User: The target is the DUF1036 domain-containing protein from Nonomuraea fuscirosea.

Target sequence: MTLWLANRTSSRVAAAITFADRSLCGGEGGDYHVRGWWNIDPGVRIQVDSRDLADVGRFWYSHGHSVTGETAPSGFQYACPPQRFDRCWLIWSSDGIPRFFKEHVVTGDDLTIDFTQAG

Starting minibinder: QSKLEKAIEAFLKFYLELKEEIESAFENGEGKEAMRRPHSPPSELFAMIMELSPEEKKEMHKEMKAKHKEYRKLVRKLRKKFQ

Co-folded model of the target and the binder:
Amino acid sequence: MTLWLANRTSSRVAAAITFADRSLCGGEGGDYHVRGWWNIDPGVRIQVDSRDLADVGRFWYSHGHSVTGETAPSGFQYACPPQRFDRCWLIWSSDGIPRFFKEHVVTGDDLTIDFTQAG
Amino acid sequence: QSKLEKAIEAFLKFYLELKEEIESAFENGEGKEAMRRPHSPPSELFAMIMELSPEEKKEMHKEMKAKHKEYRKLVRKLRKKFQ
């Protein structure tokens, strides 16, 4: 019932996630929270959320990049700063690098998102 | 027309299209579903923004922030009307 990010590549991955957070972000009109960065060494997996994912939301979004490229070449985009960030999605920003996020539908007890070599 | 004006125009087009999409979804009883996914500007807008100067990006950010505030009000109104 938790969220794990696993780096299955040979390079360090910088990762971000997006998830529903009506309590913090509901007043923003979009209900979504975006967080980064987790820097994950090759072969490592980390727990990034310990909550019951189904209680938070059914749709989770992930982004990863390394020196070899992004792990998802399409999907939703959000402009991400190079520094650590923690903000609501509805902040349409002109300062940052647009990054692709892949949608994950929560269907089970937990979710492990595997970063494989970027395409 | 300047690069900044082109980027603002493209953003406003995105905003108007999003506004129509969201209004239509609530009117059709699909508002809850429409709000379950994030809505982001198109990749073409981000490409335009990347070409702006730091000063132009500040102006673009002001416009985006103003529309974000308008969008919050719109969604609150729609949620209340179509409860």

The structures are computed, and every binding outcome is a prediction from a modelled interface, not a measurement.

What happens if binder Phe46 goes to Tyr and His61 to Asp?

Expert: The modelled interface improves, and both changes carry forward. In helix 2, Tyr46 keeps the old ring's contacts with target Gln77, Ala79 and Pro98. In helix 3, His61 only grazes the target, whereas Asp61 hydrogen-bonds to target Ser94. That bond may help, though neither change is tested alone.

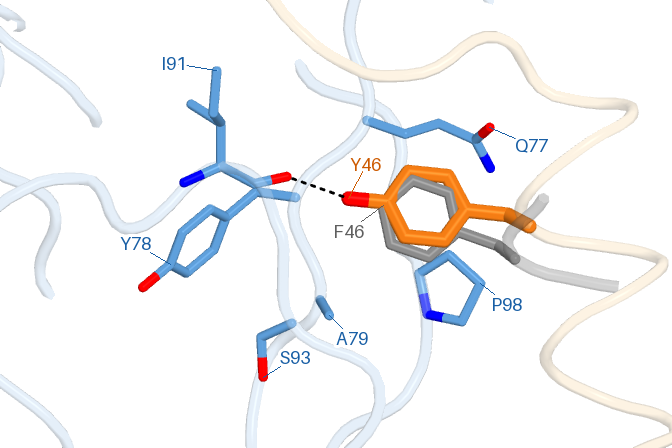
Phe46 to Tyr near target Gln77, Ala79 and Pro98, with the old side chain gray, the new orange and the target blue. Dashes in these pictures mark polar contacts in a single prediction; the text counts only contacts that most of the models share.

User: Building on that, Phe11 to Tyr and Arg79 to Gln?

Expert: Predicted binding is reduced. In helix 1, Phe11 rests against target Trp92, which Tyr11 hardly reaches. In helix 3, neutral Gln79 gives up arginine's salt bridge to target Asp31. Either loss could matter.

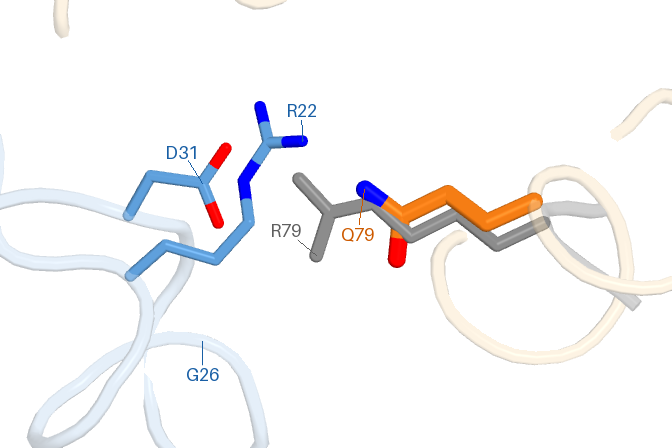
Arg79 to Gln, with target Arg22, Gly26 and Asp31.

User: What about Phe14 to Met, Arg37 to Tyr and Arg79 to Leu?

Expert: This mutant is a far poorer predicted binder, and its placement is uncertain. Beforehand, Phe14 and loop residue Arg37 contribute little contact, while Arg79 pairs with target Asp31. Leucine cannot form that salt bridge, which may contribute.

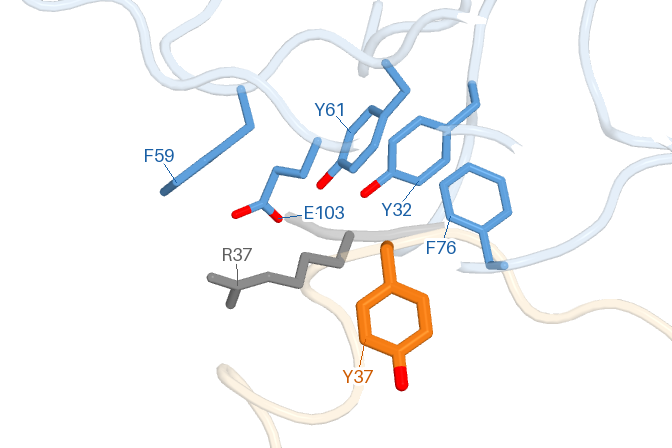
Arg37 to Tyr, with target Tyr32, Tyr61 and Phe76.

User: Ile22 to Val, Arg37 to Pro and Tyr71 to Phe?

Expert: The modelled interaction gets much stronger, making this the best design so far, with all three changes kept. Where Arg37 skims the surface, Pro37 nestles against target Tyr32, Tyr61, Phe76 and Trp89. Proline suits aromatic faces and stiffens a loop, so it is the likeliest contributor, though it is not isolated. In helix 3, residue 71 trades target Gly29 for Leu90, while residue 22 stays off the interface.

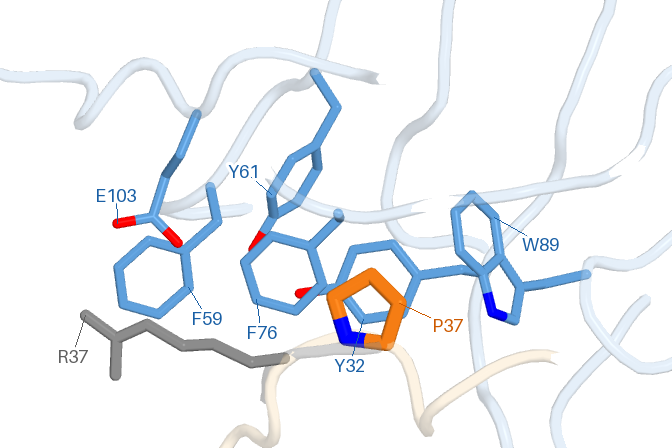
Arg37 to Pro, with target Tyr32, Tyr61, Phe76 and Trp89.

User: From there, Arg36 to Phe, Asp61 to Tyr and Arg79 to Ile?

Expert: The modelled interface deteriorates sharply, leaving no reliable arrangement to inspect. The uncharged replacements cannot keep the salt bridges from Arg36 to target Glu103 and from Arg79 to target Asp31. Bulky tyrosine may also disrupt Asp61's bonding to target Ser94.

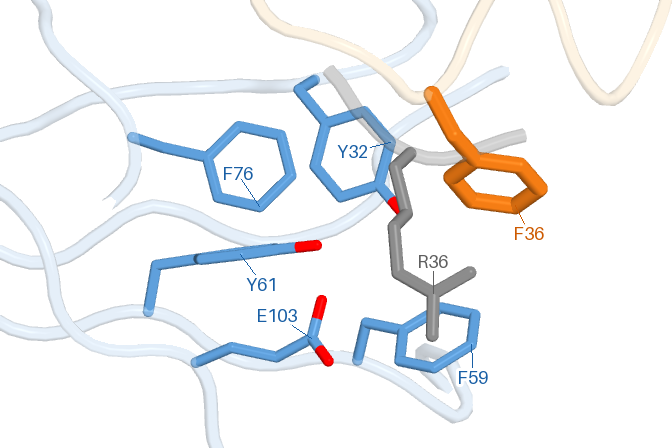
Arg36 to Phe, laid onto the earlier design's pose, near target Phe59, Phe76 and Glu103.

User: How do Pro37 to Ala, Lys57 to Tyr and Arg79 to Tyr fare?

Expert: Predicted binding is greatly reduced, and where the binder sits is doubtful. Alanine offers the target's aromatic cluster less surface than proline, and Tyr79 lacks the charge to pair with target Asp31. Lys57, in helix 3, lies against target Ser94 beforehand; its replacement's role is unclear.

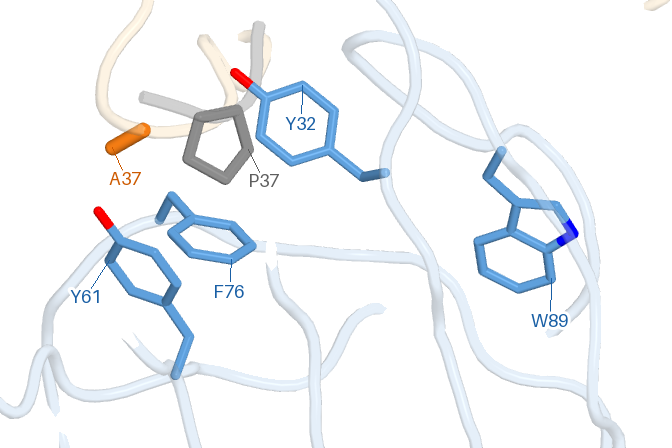
Pro37 to Ala, with target Tyr32, Tyr61, Phe76 and Trp89.

User: And Lys57 to Arg with Arg76 to Gln?

Expert: The pair is predicted to destabilize the complex greatly. Arg57 loses most of lysine's contact with target Ser94, and binder residue 76 only brushes target Gly27 either way. These small differences do not explain the drop.

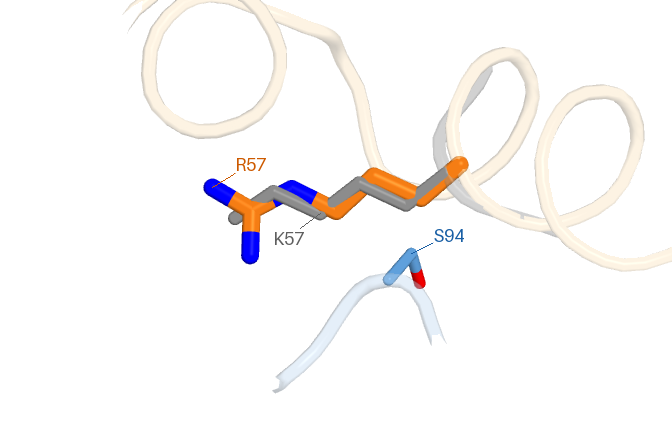
Lys57 to Arg beside target Ser94.

User: Phe11 to His, Tyr46 to Trp and Arg79 to His?

Expert: The modelled interaction gets much weaker. His11 still meets target Trp92, and the larger Trp46 reaches it in place of target Gly96, but binder Phe14 and Leu18 lose their hold on that ring. His79 offers target Asp31 a hydrogen bond instead of a salt bridge. Disturbed packing around target Trp92 is one plausible cause.

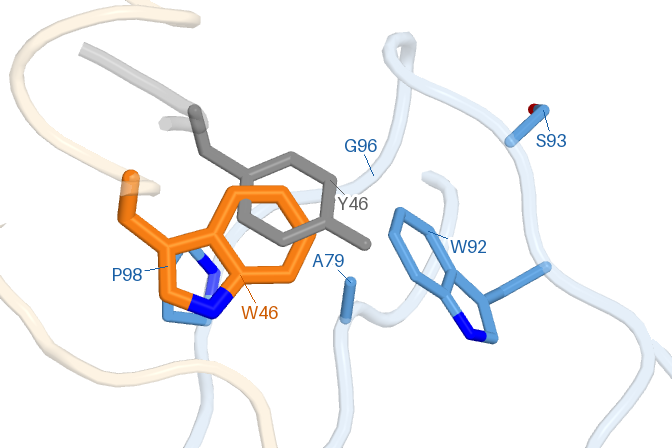
Tyr46 to Trp, with target Ala79, Trp92, Gly96 and Pro98.

User: What comes of Gly31 to Lys and Asp61 to His?

Expert: The result is a much poorer predicted binder. Loop residue 31, previously almost out of contact, gains a salt bridge to target Asp31. His61, however, leans on target Ser93 and loses aspartate's hydrogen bonding to target Ser94. This fits a preference for Asp61, although losing a flexible glycine could also cost something.

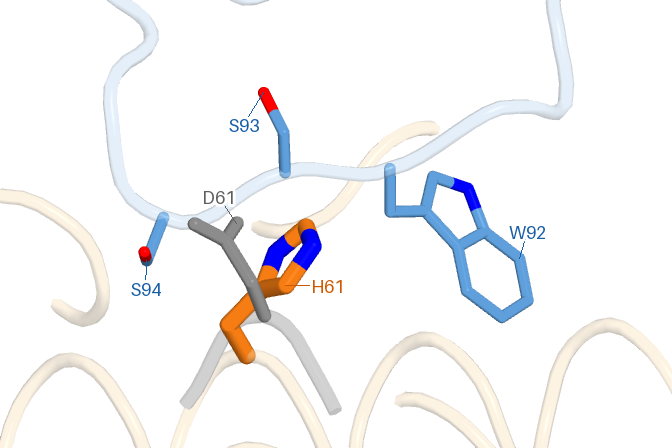
Asp61 to His, with target Trp92, Ser93 and Ser94.

User: Ser40 to Ala and Tyr46 to Phe?

Expert: Predicted binding is reduced substantially. Loop residue Ser40 hydrogen-bonds to the backbone of target Gln77; alanine has no hydroxyl and touches target Trp89 instead. Phe46 retains tyrosine's contacts with target Ala79, Gly96 and Pro98. The lost bond is the more visible cause, but either hydroxyl could matter.

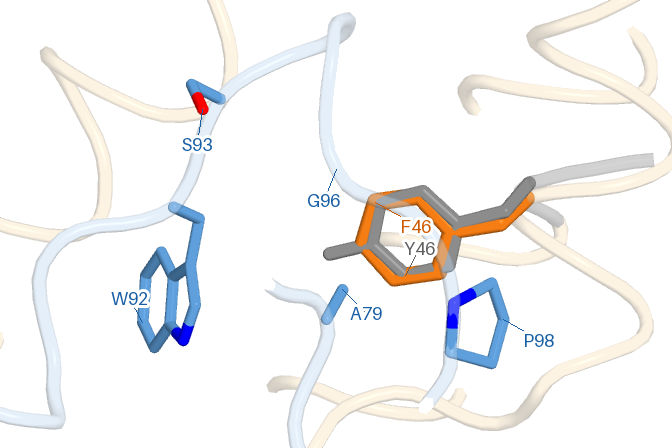
Tyr46 to Phe, with target Ala79, Gly96 and Pro98.

User: How about Phe11 to Leu, Pro37 to Ile and Lys57 to Ala?

Expert: The modelled interface deteriorates markedly. Leu11 falls away from target Trp92, Ile37 leaves the aromatic cluster that proline occupies, and Ala57 scarcely meets target Ser94. Hydrophobicity alone seems insufficient at binder positions 11 and 37.

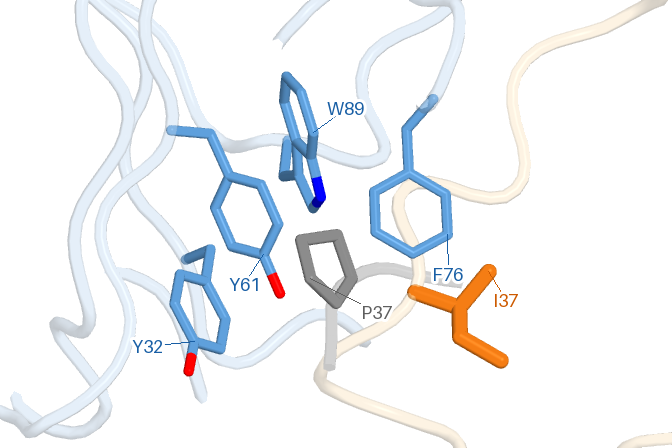
Pro37 to Ile, with target Tyr32, Tyr61, Phe76 and Trp89.

User: Lys57 to Ala with Val75 to Ile?

Expert: Predicted binding is essentially unchanged, so the best design so far stands. Ala57 replaces lysine's packing with a backbone hydrogen bond to target Ser94. In helix 3, Ile75 covers target Gly29 as valine does. Both changes appear tolerated, unless their effects cancel.

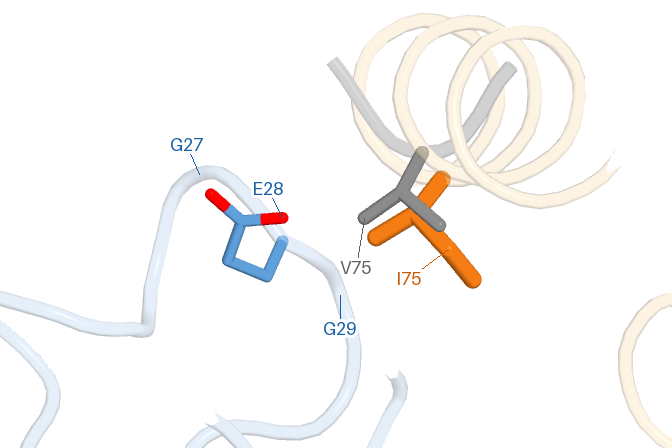
Val75 to Ile, with target Gly27, Glu28 and Gly29.

User: Phe14 to Tyr and Pro37 to Tyr?

Expert: This is a far poorer predicted binder. Tyr14 keeps phenylalanine's contact with target Trp92, but Tyr37 only skirts the aromatic cluster. Nearby, binder Met35 loses its backbone bond to target Tyr32, and binder Arg36 its packing against target Phe76 and Glu103. Proline may therefore help position its neighbours.

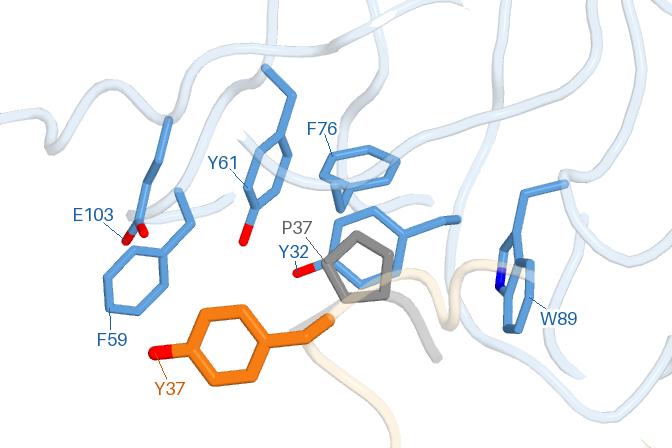
Pro37 to Tyr, with target Tyr32, Tyr61, Trp89 and Glu103.

User: What do Pro37 to Gln and Arg72 to Met do?

Expert: They are predicted to destabilize the complex considerably, and the binder shifts. Gln37 still touches target Tyr61 and Phe76 and makes a backbone bond to target Tyr32, but binder Pro38 loses its backbone bond to target Trp89. In helix 3, residue 72 moves from target Glu28 to Gly30. The new contacts apparently fail to compensate.

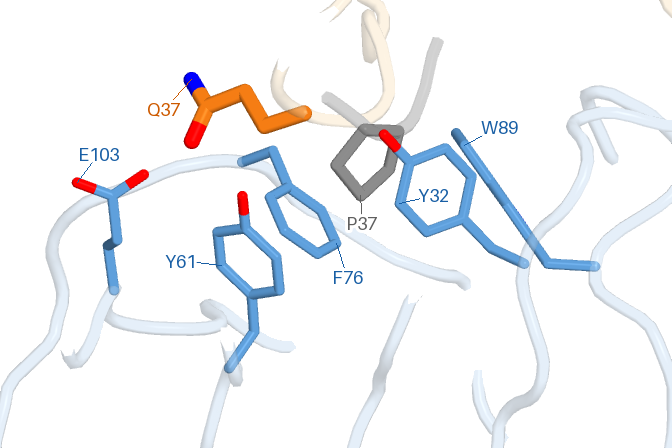
Pro37 to Gln, with target Tyr32, Tyr61, Phe76 and Trp89.

User: Phe14 to Met, Glu33 to Met and Pro37 to Ala?

Expert: The modelled interaction gets far weaker. Met14 stays against target Trp92, and loop residue 33 loses only a faint contact with target Arg22. Ala37 disengages from the aromatic cluster, while binder Met35 and Arg36 again lose contacts, pointing to the missing proline.

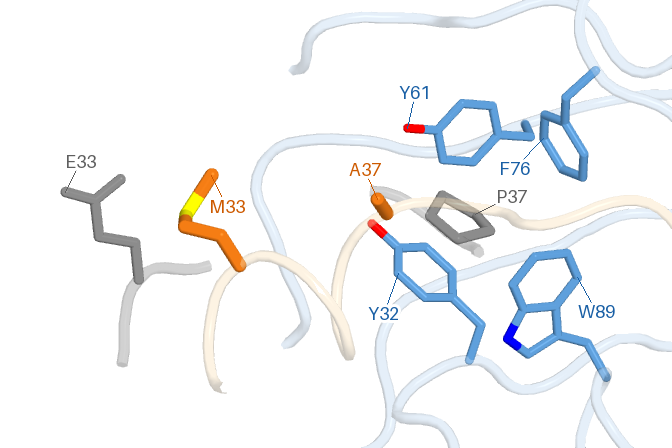
Pro37 to Ala and Glu33 to Met, with target Tyr32, Tyr61, Phe76 and Trp89.

User: Tyr15 to Phe, Tyr46 to Ser and Arg72 to Lys?

Expert: Predicted binding is reduced. In helix 1, Phe15 engages target Trp92 more than tyrosine does, and Lys72 adds a salt bridge to target Glu28. Small Ser46, though, keeps target Pro98 while losing Ala79 and Gly96, which may outweigh those gains.

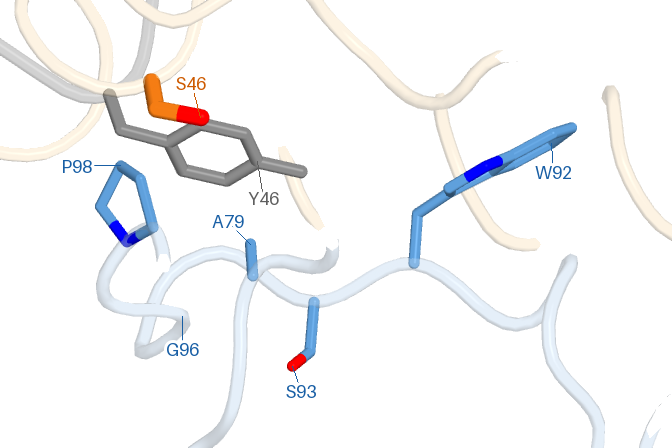
Tyr46 to Ser, with target Ala79, Gly96 and Pro98.

User: Met35 to Leu, Arg36 to Asn and Ile49 to Arg?

Expert: The modelled interface deteriorates severely, with no dependable binding position. Short, neutral asparagine cannot reproduce Arg36's salt bridge to target Glu103. Met35 bonds to target Tyr32 through its backbone, which leucine could in principle preserve. Arg49 puts a charge where isoleucine, in helix 2, meets target Ser94. The cause remains unresolved.

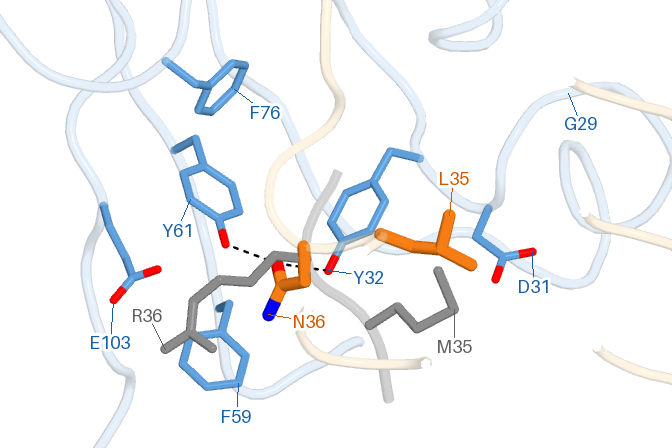
Arg36 to Asn and Met35 to Leu, with target Tyr32, Phe59, Phe76 and Glu103.

User: Lys32 to Pro and Arg36 to Lys?

Expert: The mutant is a much poorer predicted binder. Lys36 preserves the salt bridge to target Glu103 and contact with target Phe59, but misses target Phe76. Pro32 loses a marginal contact with target Arg22. Arginine's broad, flat tip may matter beyond its charge, or the added proline may distort the loop.

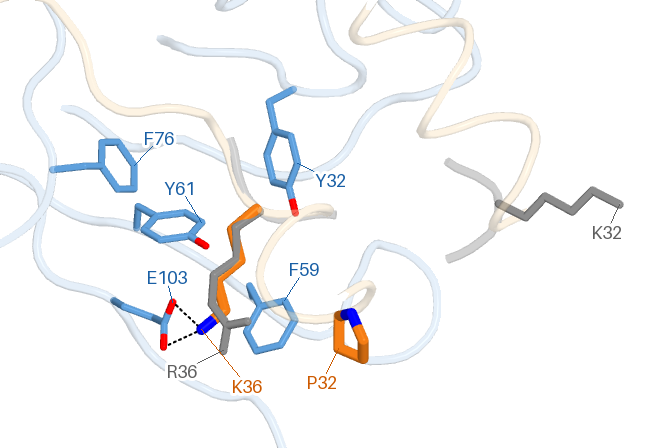
Arg36 to Lys and Lys32 to Pro, with target Phe59, Phe76 and Glu103.

User: Which design is best overall?

Expert: The one carrying Ile22 to Val, Arg37 to Pro, Phe46 to Tyr, His61 to Asp and Tyr71 to Phe. It is a far better predicted binder than the start, with a confidently modelled interface.

Its sequence: QSKLEKAIEAFLKFYLELKEEVESAFENGEGKEAMRPPHSPPSELYAMIMELSPEEKKEMDKEMKAKHKEFRKLVRKLRKKFQ

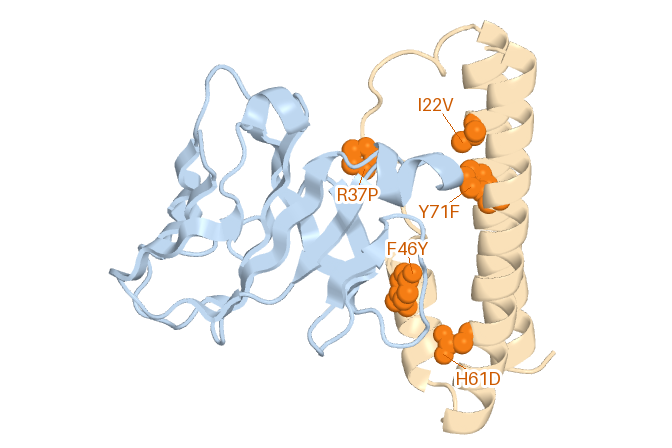
The final complex, with the target pale blue, the binder pale orange and side chains differing from the start as orange spheres.

User: What does this target want from a binder?

Expert: The predictions favor a loop with Pro37 against target Tyr32, Tyr61, Phe76 and Trp89, Arg36 reaching target Phe76 and Glu103, and Ser40 bonding to the backbone of target Gln77. From the helices, they favor hydrophobic Phe11, Phe14 and Leu18 around target Trp92, Tyr46 over target Ala79 and Pro98, Asp61 bonding to target Ser94, Phe71 on target Leu90, and positive Arg79 opposite target Asp31.

They argue against replacing binder Pro37 or Arg36, removing the charge at binder 61 or 79, or greatly resizing binder residue 46. An extra salt bridge does not guarantee a predicted gain. Because every mutant combines changes, these single-position preferences remain inferences.